Client: The target is the type IV pilus assembly protein PilZ from Alcanivoracaceae. Its site mixes strands bearing arginines, amides and a tryptophan with loops rich in acidic residues. How does a nanobody compete with water for so polar a surface?

The target sequence is: MKHVKEQRRHSRHRAPNGLNMRLRQDPPTEDDDLTLTCRDISRAGLGVELPYSIRPDTDVELWLQLPNQGEALHLFGTIAWCAEGTQRWSAGIALDLERTDGALWAARFDDPDV

The starting nanobody is: QVQLQESGGGLVQPGGSLRLSCAASGFTISNQLMSWVRQAPGEGREWVSSIYVAIDKTYYDDSVKGRFTIARDNVKNTLYLLMDSLKSDDTAVYYCTTLYARHRYSPPEEVWGQGTQVTVSS

Computed backbone of the complex, before any changes:
């Protein structure tokens, strides 16, 4: 219910900017894990910025650090789209909510106030 | 062996300043995204600021932007949070944290310090 300065009380409903995330292509490539911050989150997906393109339909592993989670969430997903921007790439990741910590991720969006 | 240790907290009046330090051991911070997170009494943890050390890119929660500065010293392997214009709402335990992978394909794990108390009180 209260809800003013970037909705501090809503931190339990949305990840803030700067959420620590590591992304690894599956199967792994020669590139190191990407250290990223999420731009957008939703129940079934993530929006991110990438330093290079990743082909749509590429499977990925993700580790997301959340402030109120005891351990980083381990998630699987697939690059749903990847688009060139002016200085970097944007991508949407569709999460597989039935693997590993997917149910824990989804439960964060089941709050009635969402 | 992998550890983070915060220091520099204390009592300060509103409008005051503090500098927090976070010493890392067992790994180098130079390739990490390092973060400050805080927790006020009876509340959940809130993200404050992050730095991607390798490229010196910084991120701030809107509530601290313009008042807090995240910084690092790679030689001392230490992260800093410079806090200015402190308010009572900044009262919290401050933690530094990261996701660390021991080897290239190892699963990353969270590393947290023990925290340092910041109290802003008249």

Consultant: It has to replace the hydrogen bonds that polar groups lose on burial, while covering whatever nonpolar surface is available. Every structure and binding effect here is computed by a predictive model rather than measured. Numbering runs sequentially along each chain, without an antibody scheme.

Client: Assume P108W is introduced in the binder's CDR3. Is binding predicted to drop?

Consultant: Yes, it is predicted to drop sharply. The proline rests against target R22 and W63, and with tryptophan the nanobody has no reliable placement. This version of the loop may be unable to accommodate the larger ring.

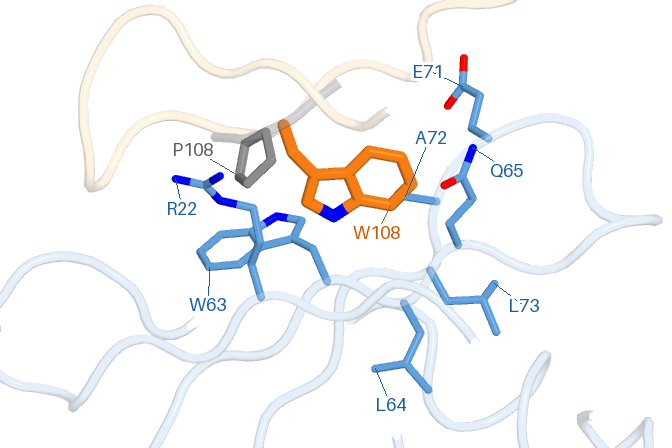
P108W laid onto the earlier design's pose near target R22 and W63, with the old side chain gray, the new one orange and target residues blue. The close-ups each come from a single predicted structure, whose polar contacts are dashed; the text counts only contacts that most of the models share.

Client: Would Y105S, also in CDR3, hurt the binder's grip?

Consultant: Yes, predicted binding is far weaker. The tyrosine lies against target P28 and hydrogen-bonds to the T29 backbone, while its own backbone bonds to target R24. Serine is probably too short to reach that target loop, and no convincing complex forms in the model.

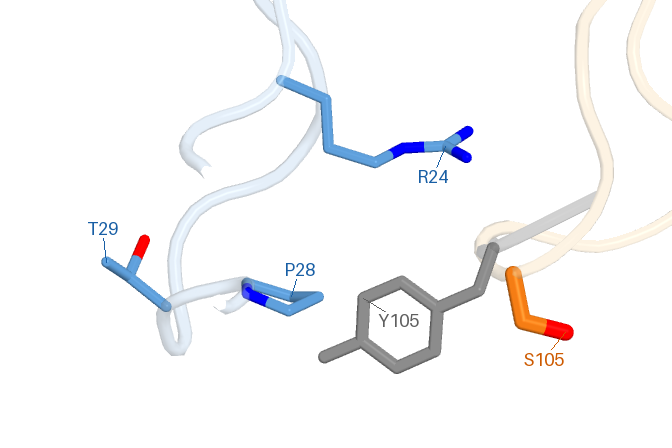
Y105S laid onto the earlier design's pose, with target R24, P28 and T29.

Client: How would E110P, later in CDR3, change engagement?

Consultant: It strengthens predicted engagement, so this becomes the best design so far. Glutamate touches target Q65, E71 and A72 and hydrogen-bonds to the A72 backbone. Proline keeps only the packing on E71 and A72, while binder Y59 gains contact with target N17. Removing a negative charge beside E71, or stiffening the loop, may outweigh the lost bond.

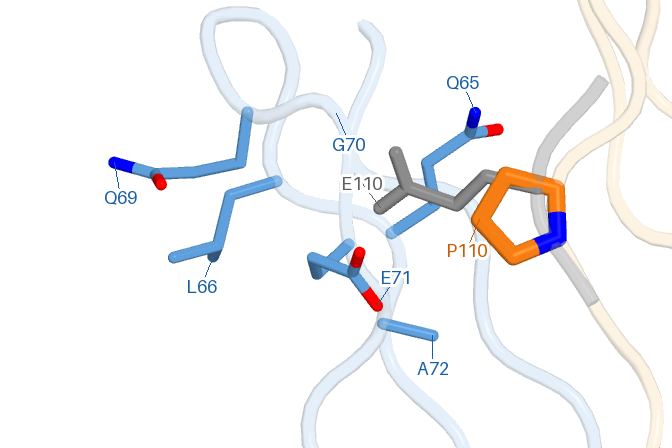
E110P beside target Q65, E71 and A72.

Client: Assume R104G is added to that design's CDR3. Is binding predicted to fall?

Consultant: Yes, steeply. Arginine forms a salt bridge with target D32 and a hydrogen bond to the E30 backbone. Glycine offers only a backbone bond to target R24, which suggests that a long, positive side chain suits this acidic loop.

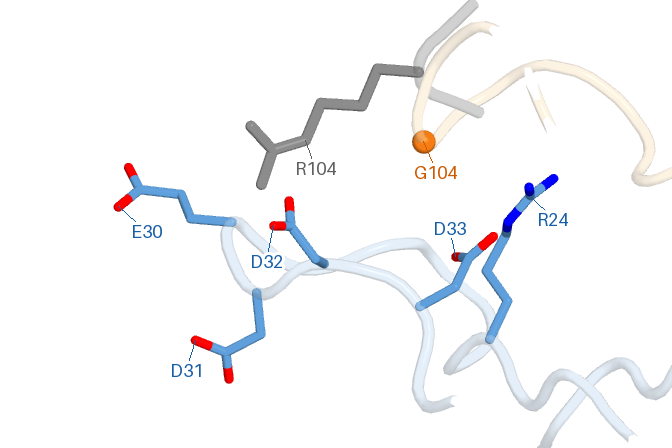
R104G with target R24, E30 and D32.

Client: Would L99R, early in CDR3, loosen the grip?

Consultant: Yes, modelled binding weakens greatly. Leucine packs against target N20 and Q65, and its backbone bonds to R22. With arginine the nanobody docks differently, pairing the new charge with target D40 but bringing it close to the positive R39. The original position seems ill suited to a long, charged group.

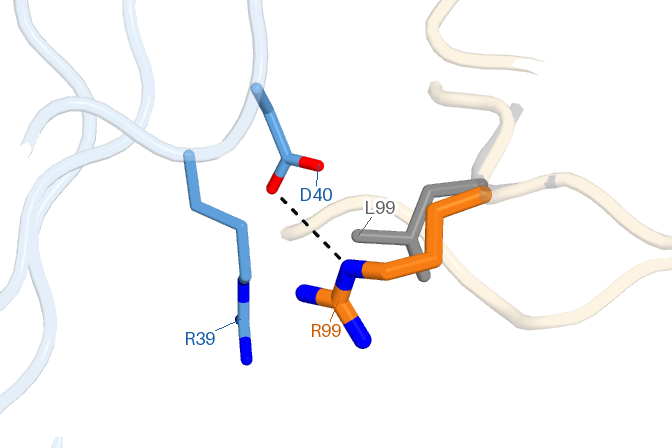
L99R with the old binder laid onto the new pose, near target R39 and D40.

Client: How would the neighbouring T98V affect engagement?

Consultant: It weakens predicted engagement. Threonine and valine both merely graze target N20 and Q65, and binder Q32 even gains a hydrogen bond to target R22. The contacts do not explain the loss.

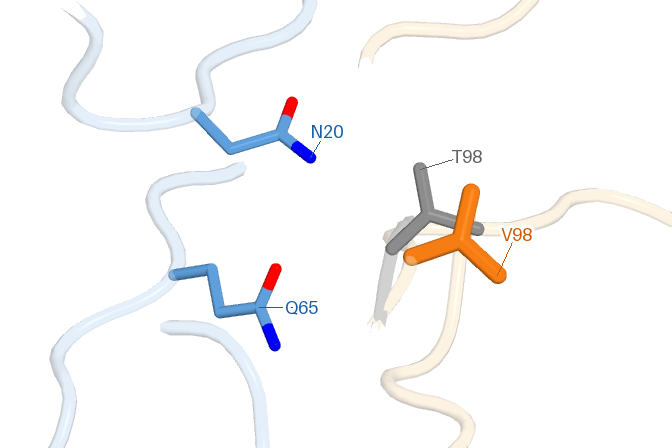
T98V near target N20 and Q65.

Client: Assume P108W is introduced with E110P now present. Is binding predicted to drop?

Consultant: No, it is predicted to rise, making P108W+E110P the best design so far. Tryptophan retains contact with target R22 and W63 and adds packing and a hydrogen bond with D33. Elsewhere, binder Q32 bonds to target R22, binder W112 bonds to the target G70 backbone, and binder R45 settles against target N68. Binder Y59 and P110 lose their respective contacts with target N17 and A72.

Only E110P separates this from the earlier P108W variant, so the effect of the tryptophan depends on position 110. Perhaps that proline shapes the loop so the ring can fit.

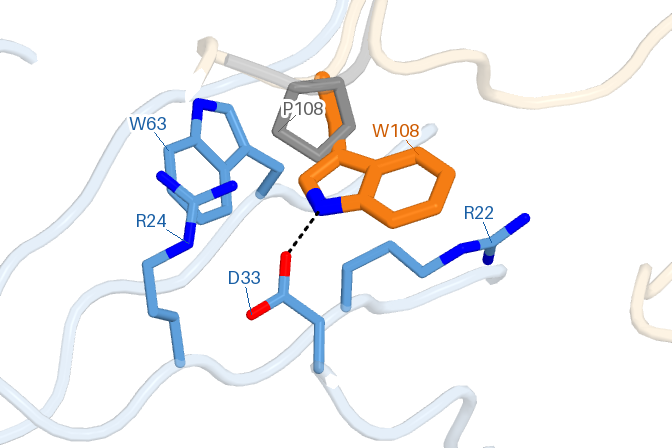
P108W among target R22, R24, D33 and W63.

Client: Would adding Y52D in CDR2 hurt that design's grip?

Consultant: No, predicted binding holds about steady. Tyrosine leans on target T35 and bonds to its backbone, whereas aspartate makes no lasting contact. That interaction appears dispensable, but with no gain the substitution is not kept.

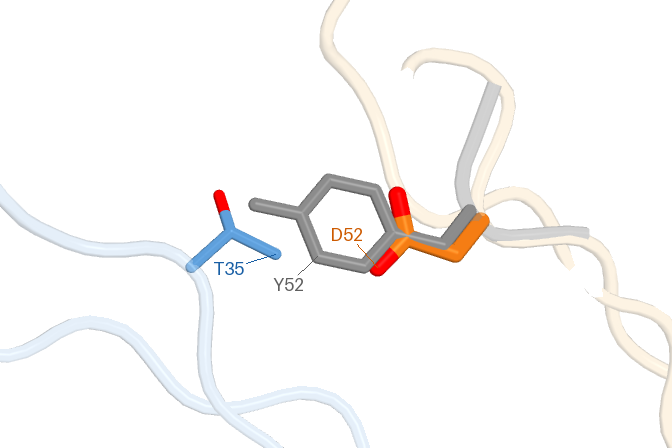
Y52D beside target T35.

Client: How would T97Q, at the base of CDR3, alter engagement?

Consultant: It greatly weakens modelled engagement. Threonine hydrogen-bonds to target Q65. Glutamine keeps that bond, packs against Q65 and also bonds to target N20. Binder S35 gains a bond to N20 too, but the backbone of binder L33 loses its own. The longer side chain may disturb a well-fitted network, so extra hydrogen bonds need not help.

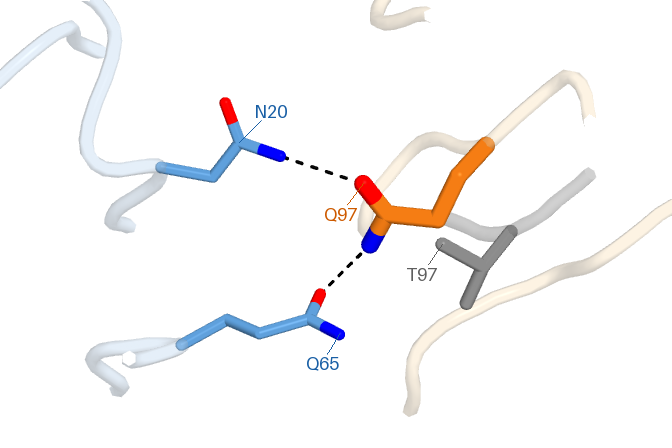
T97Q with target N20 and Q65.

Client: Suppose CDR3 carries Y105L. Is binding expected to drop?

Consultant: No, it is predicted to stay level, and tyrosine remains. Leucine preserves the backbone bond to target R24 and the contact with P28, and adds packing on R24. Binder R104 loses its bond to the target E30 backbone, with no evident net cost.

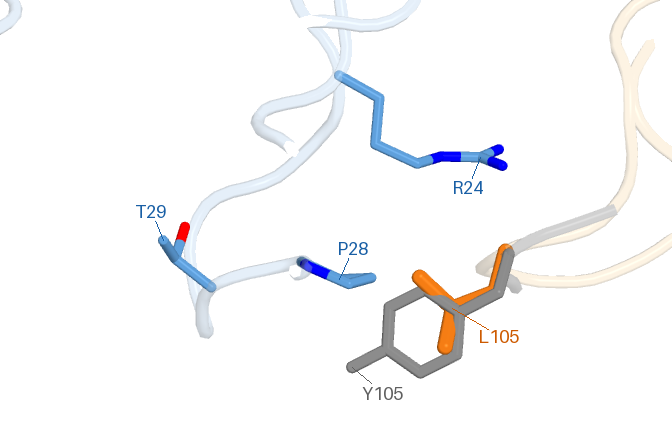
Y105L near target R24, P28 and T29.

Client: Would W108N in CDR3 weaken the binder's hold?

Consultant: Yes, the predicted loss is large, and the model finds no dependable bound arrangement. Asparagine can form hydrogen bonds, but it presumably cannot span target R22, D33 and W63 as the broad indole ring does.

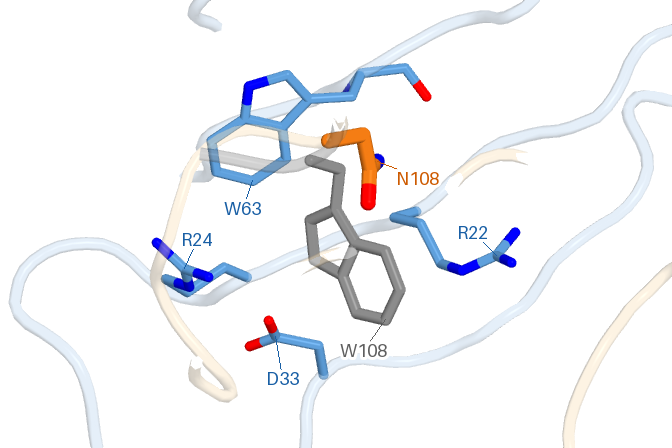
W108N laid onto the earlier design's pose, with target R22, D33 and W63.

Client: How would Y52G in CDR2 change engagement?

Consultant: It leaves predicted engagement about the same and is not carried forward. The tyrosine's contacts with target T35 disappear, and binder R45 comes away from target N68. Binder V53 now touches T35, which may compensate, although the aspartate variant already suggests that little depends on this side chain.

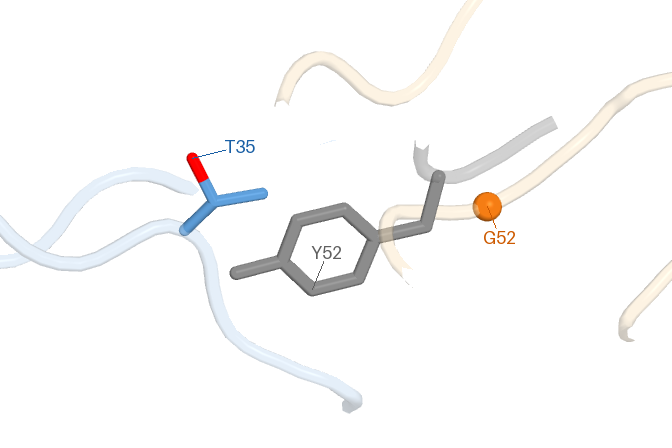
Y52G beside target T35.

Client: Assume W108Q is introduced in CDR3. Is binding predicted to decline?

Consultant: Yes, by a wide margin. Glutamine is longer than asparagine, yet it too leaves the nanobody without a trustworthy pose. An amide seems a poor replacement for an aromatic face against target R22 and W63.

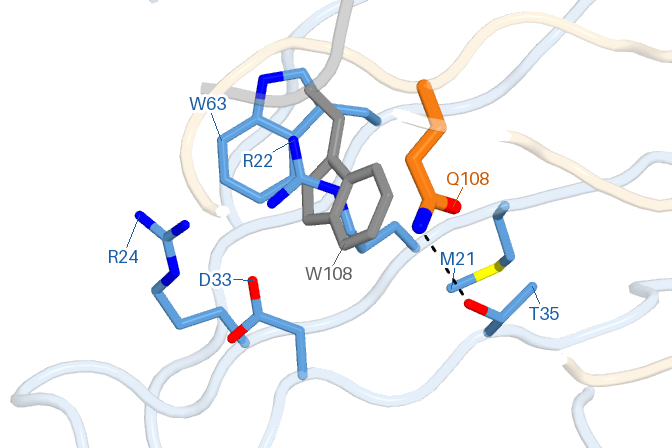
W108Q with target R22, D33 and W63.

Client: Would Y105A in CDR3 hurt the grip?

Consultant: No, binding is expected to hold steady, so tyrosine again stays. Alanine gives up target P28 but keeps the backbone bond to R24. Binder R104 gains a bond from its own backbone to target R24, and another to the target D31 backbone.

The main chain appears to matter most here, so size alone cannot explain the serine result. That variant lacks P108W+E110P and removes a bond to target T29, so the starting design may rely more on its tyrosine. Serine itself could also be unsuitable.

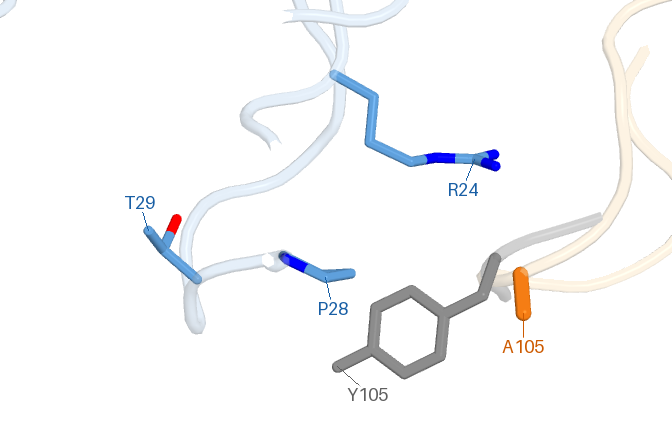
Y105A near target R24, P28 and T29.

Client: What would Y59R in CDR2 do to engagement?

Consultant: It weakens predicted engagement severely, leaving the binding pose uncertain. The tyrosine only brushes target T37, so its contacts do not account for a loss this large.

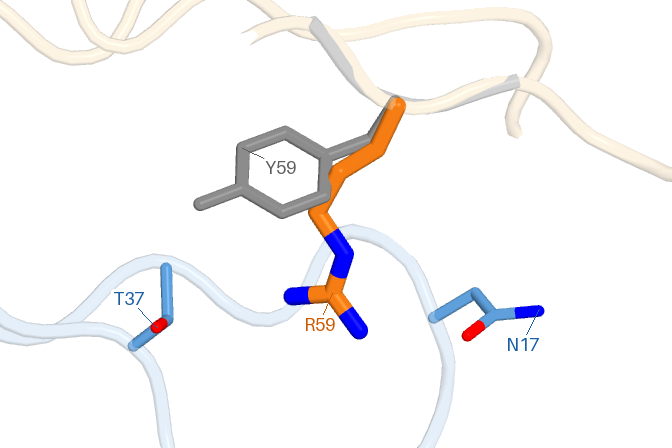
Y59R laid onto the earlier design's pose, with target N17 and T37.

Client: Assume L99E is placed in CDR3. Is binding predicted to drop?

Consultant: Yes, heavily, and no credible complex emerges. In this design leucine sits against target N20, R22 and Q65, with a backbone bond to R22. Since both charges fare badly here, the likely cost is stripping water from a charged group where a nonpolar one fits.

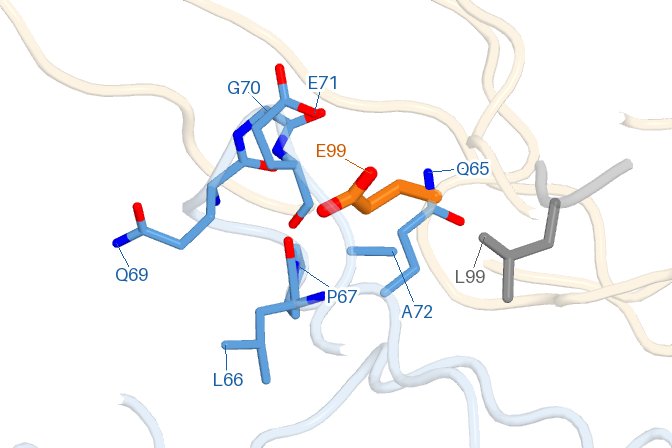
L99E laid onto the earlier design's pose, near target Q65, P67 and E71.

Client: Which design is best overall?

Consultant: P108W+E110P, which has a confidently modelled interface and far better predicted binding than the start. Its sequence is: QVQLQESGGGLVQPGGSLRLSCAASGFTISNQLMSWVRQAPGEGREWVSSIYVAIDKTYYDDSVKGRFTIARDNVKNTLYLLMDSLKSDDTAVYYCTTLYARHRYSPWEPVWGQGTQVTVSS

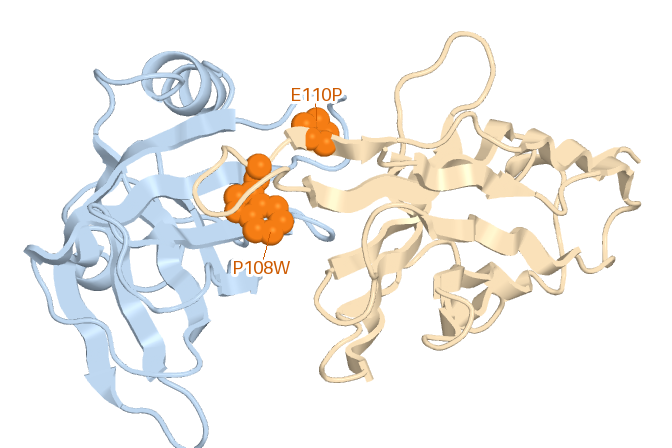
The whole complex, with the target pale blue, the binder pale orange and the P108W+E110P side chains as orange spheres.

Client: What does this target want from a binder?

Consultant: The predictions favor an interface carried mainly by CDR3. Binder position 99 suits a nonpolar leucine against target N20, R22 and Q65, position 97 a compact threonine bonding to target Q65, and position 104 an arginine facing the acidic loop. Proline is favored at binder 110, beside target E71. With it in place, tryptophan is favored at 108, covering target R22, D33 and W63.

The backbones of binder 105 and 106 hold target R24. In the best design, 105 tolerates leucine or alanine, and 52 tolerates aspartate or glycine.

The predictions argue against charge at binder 99, glutamine at 97, glycine at 104 and amides at 108. Less explicably, they also disfavor valine at 98, arginine at 59 and, at least in the starting design, serine at 105. Each preference is best judged alongside the rest of the loop, since one nearby substitution can reverse it.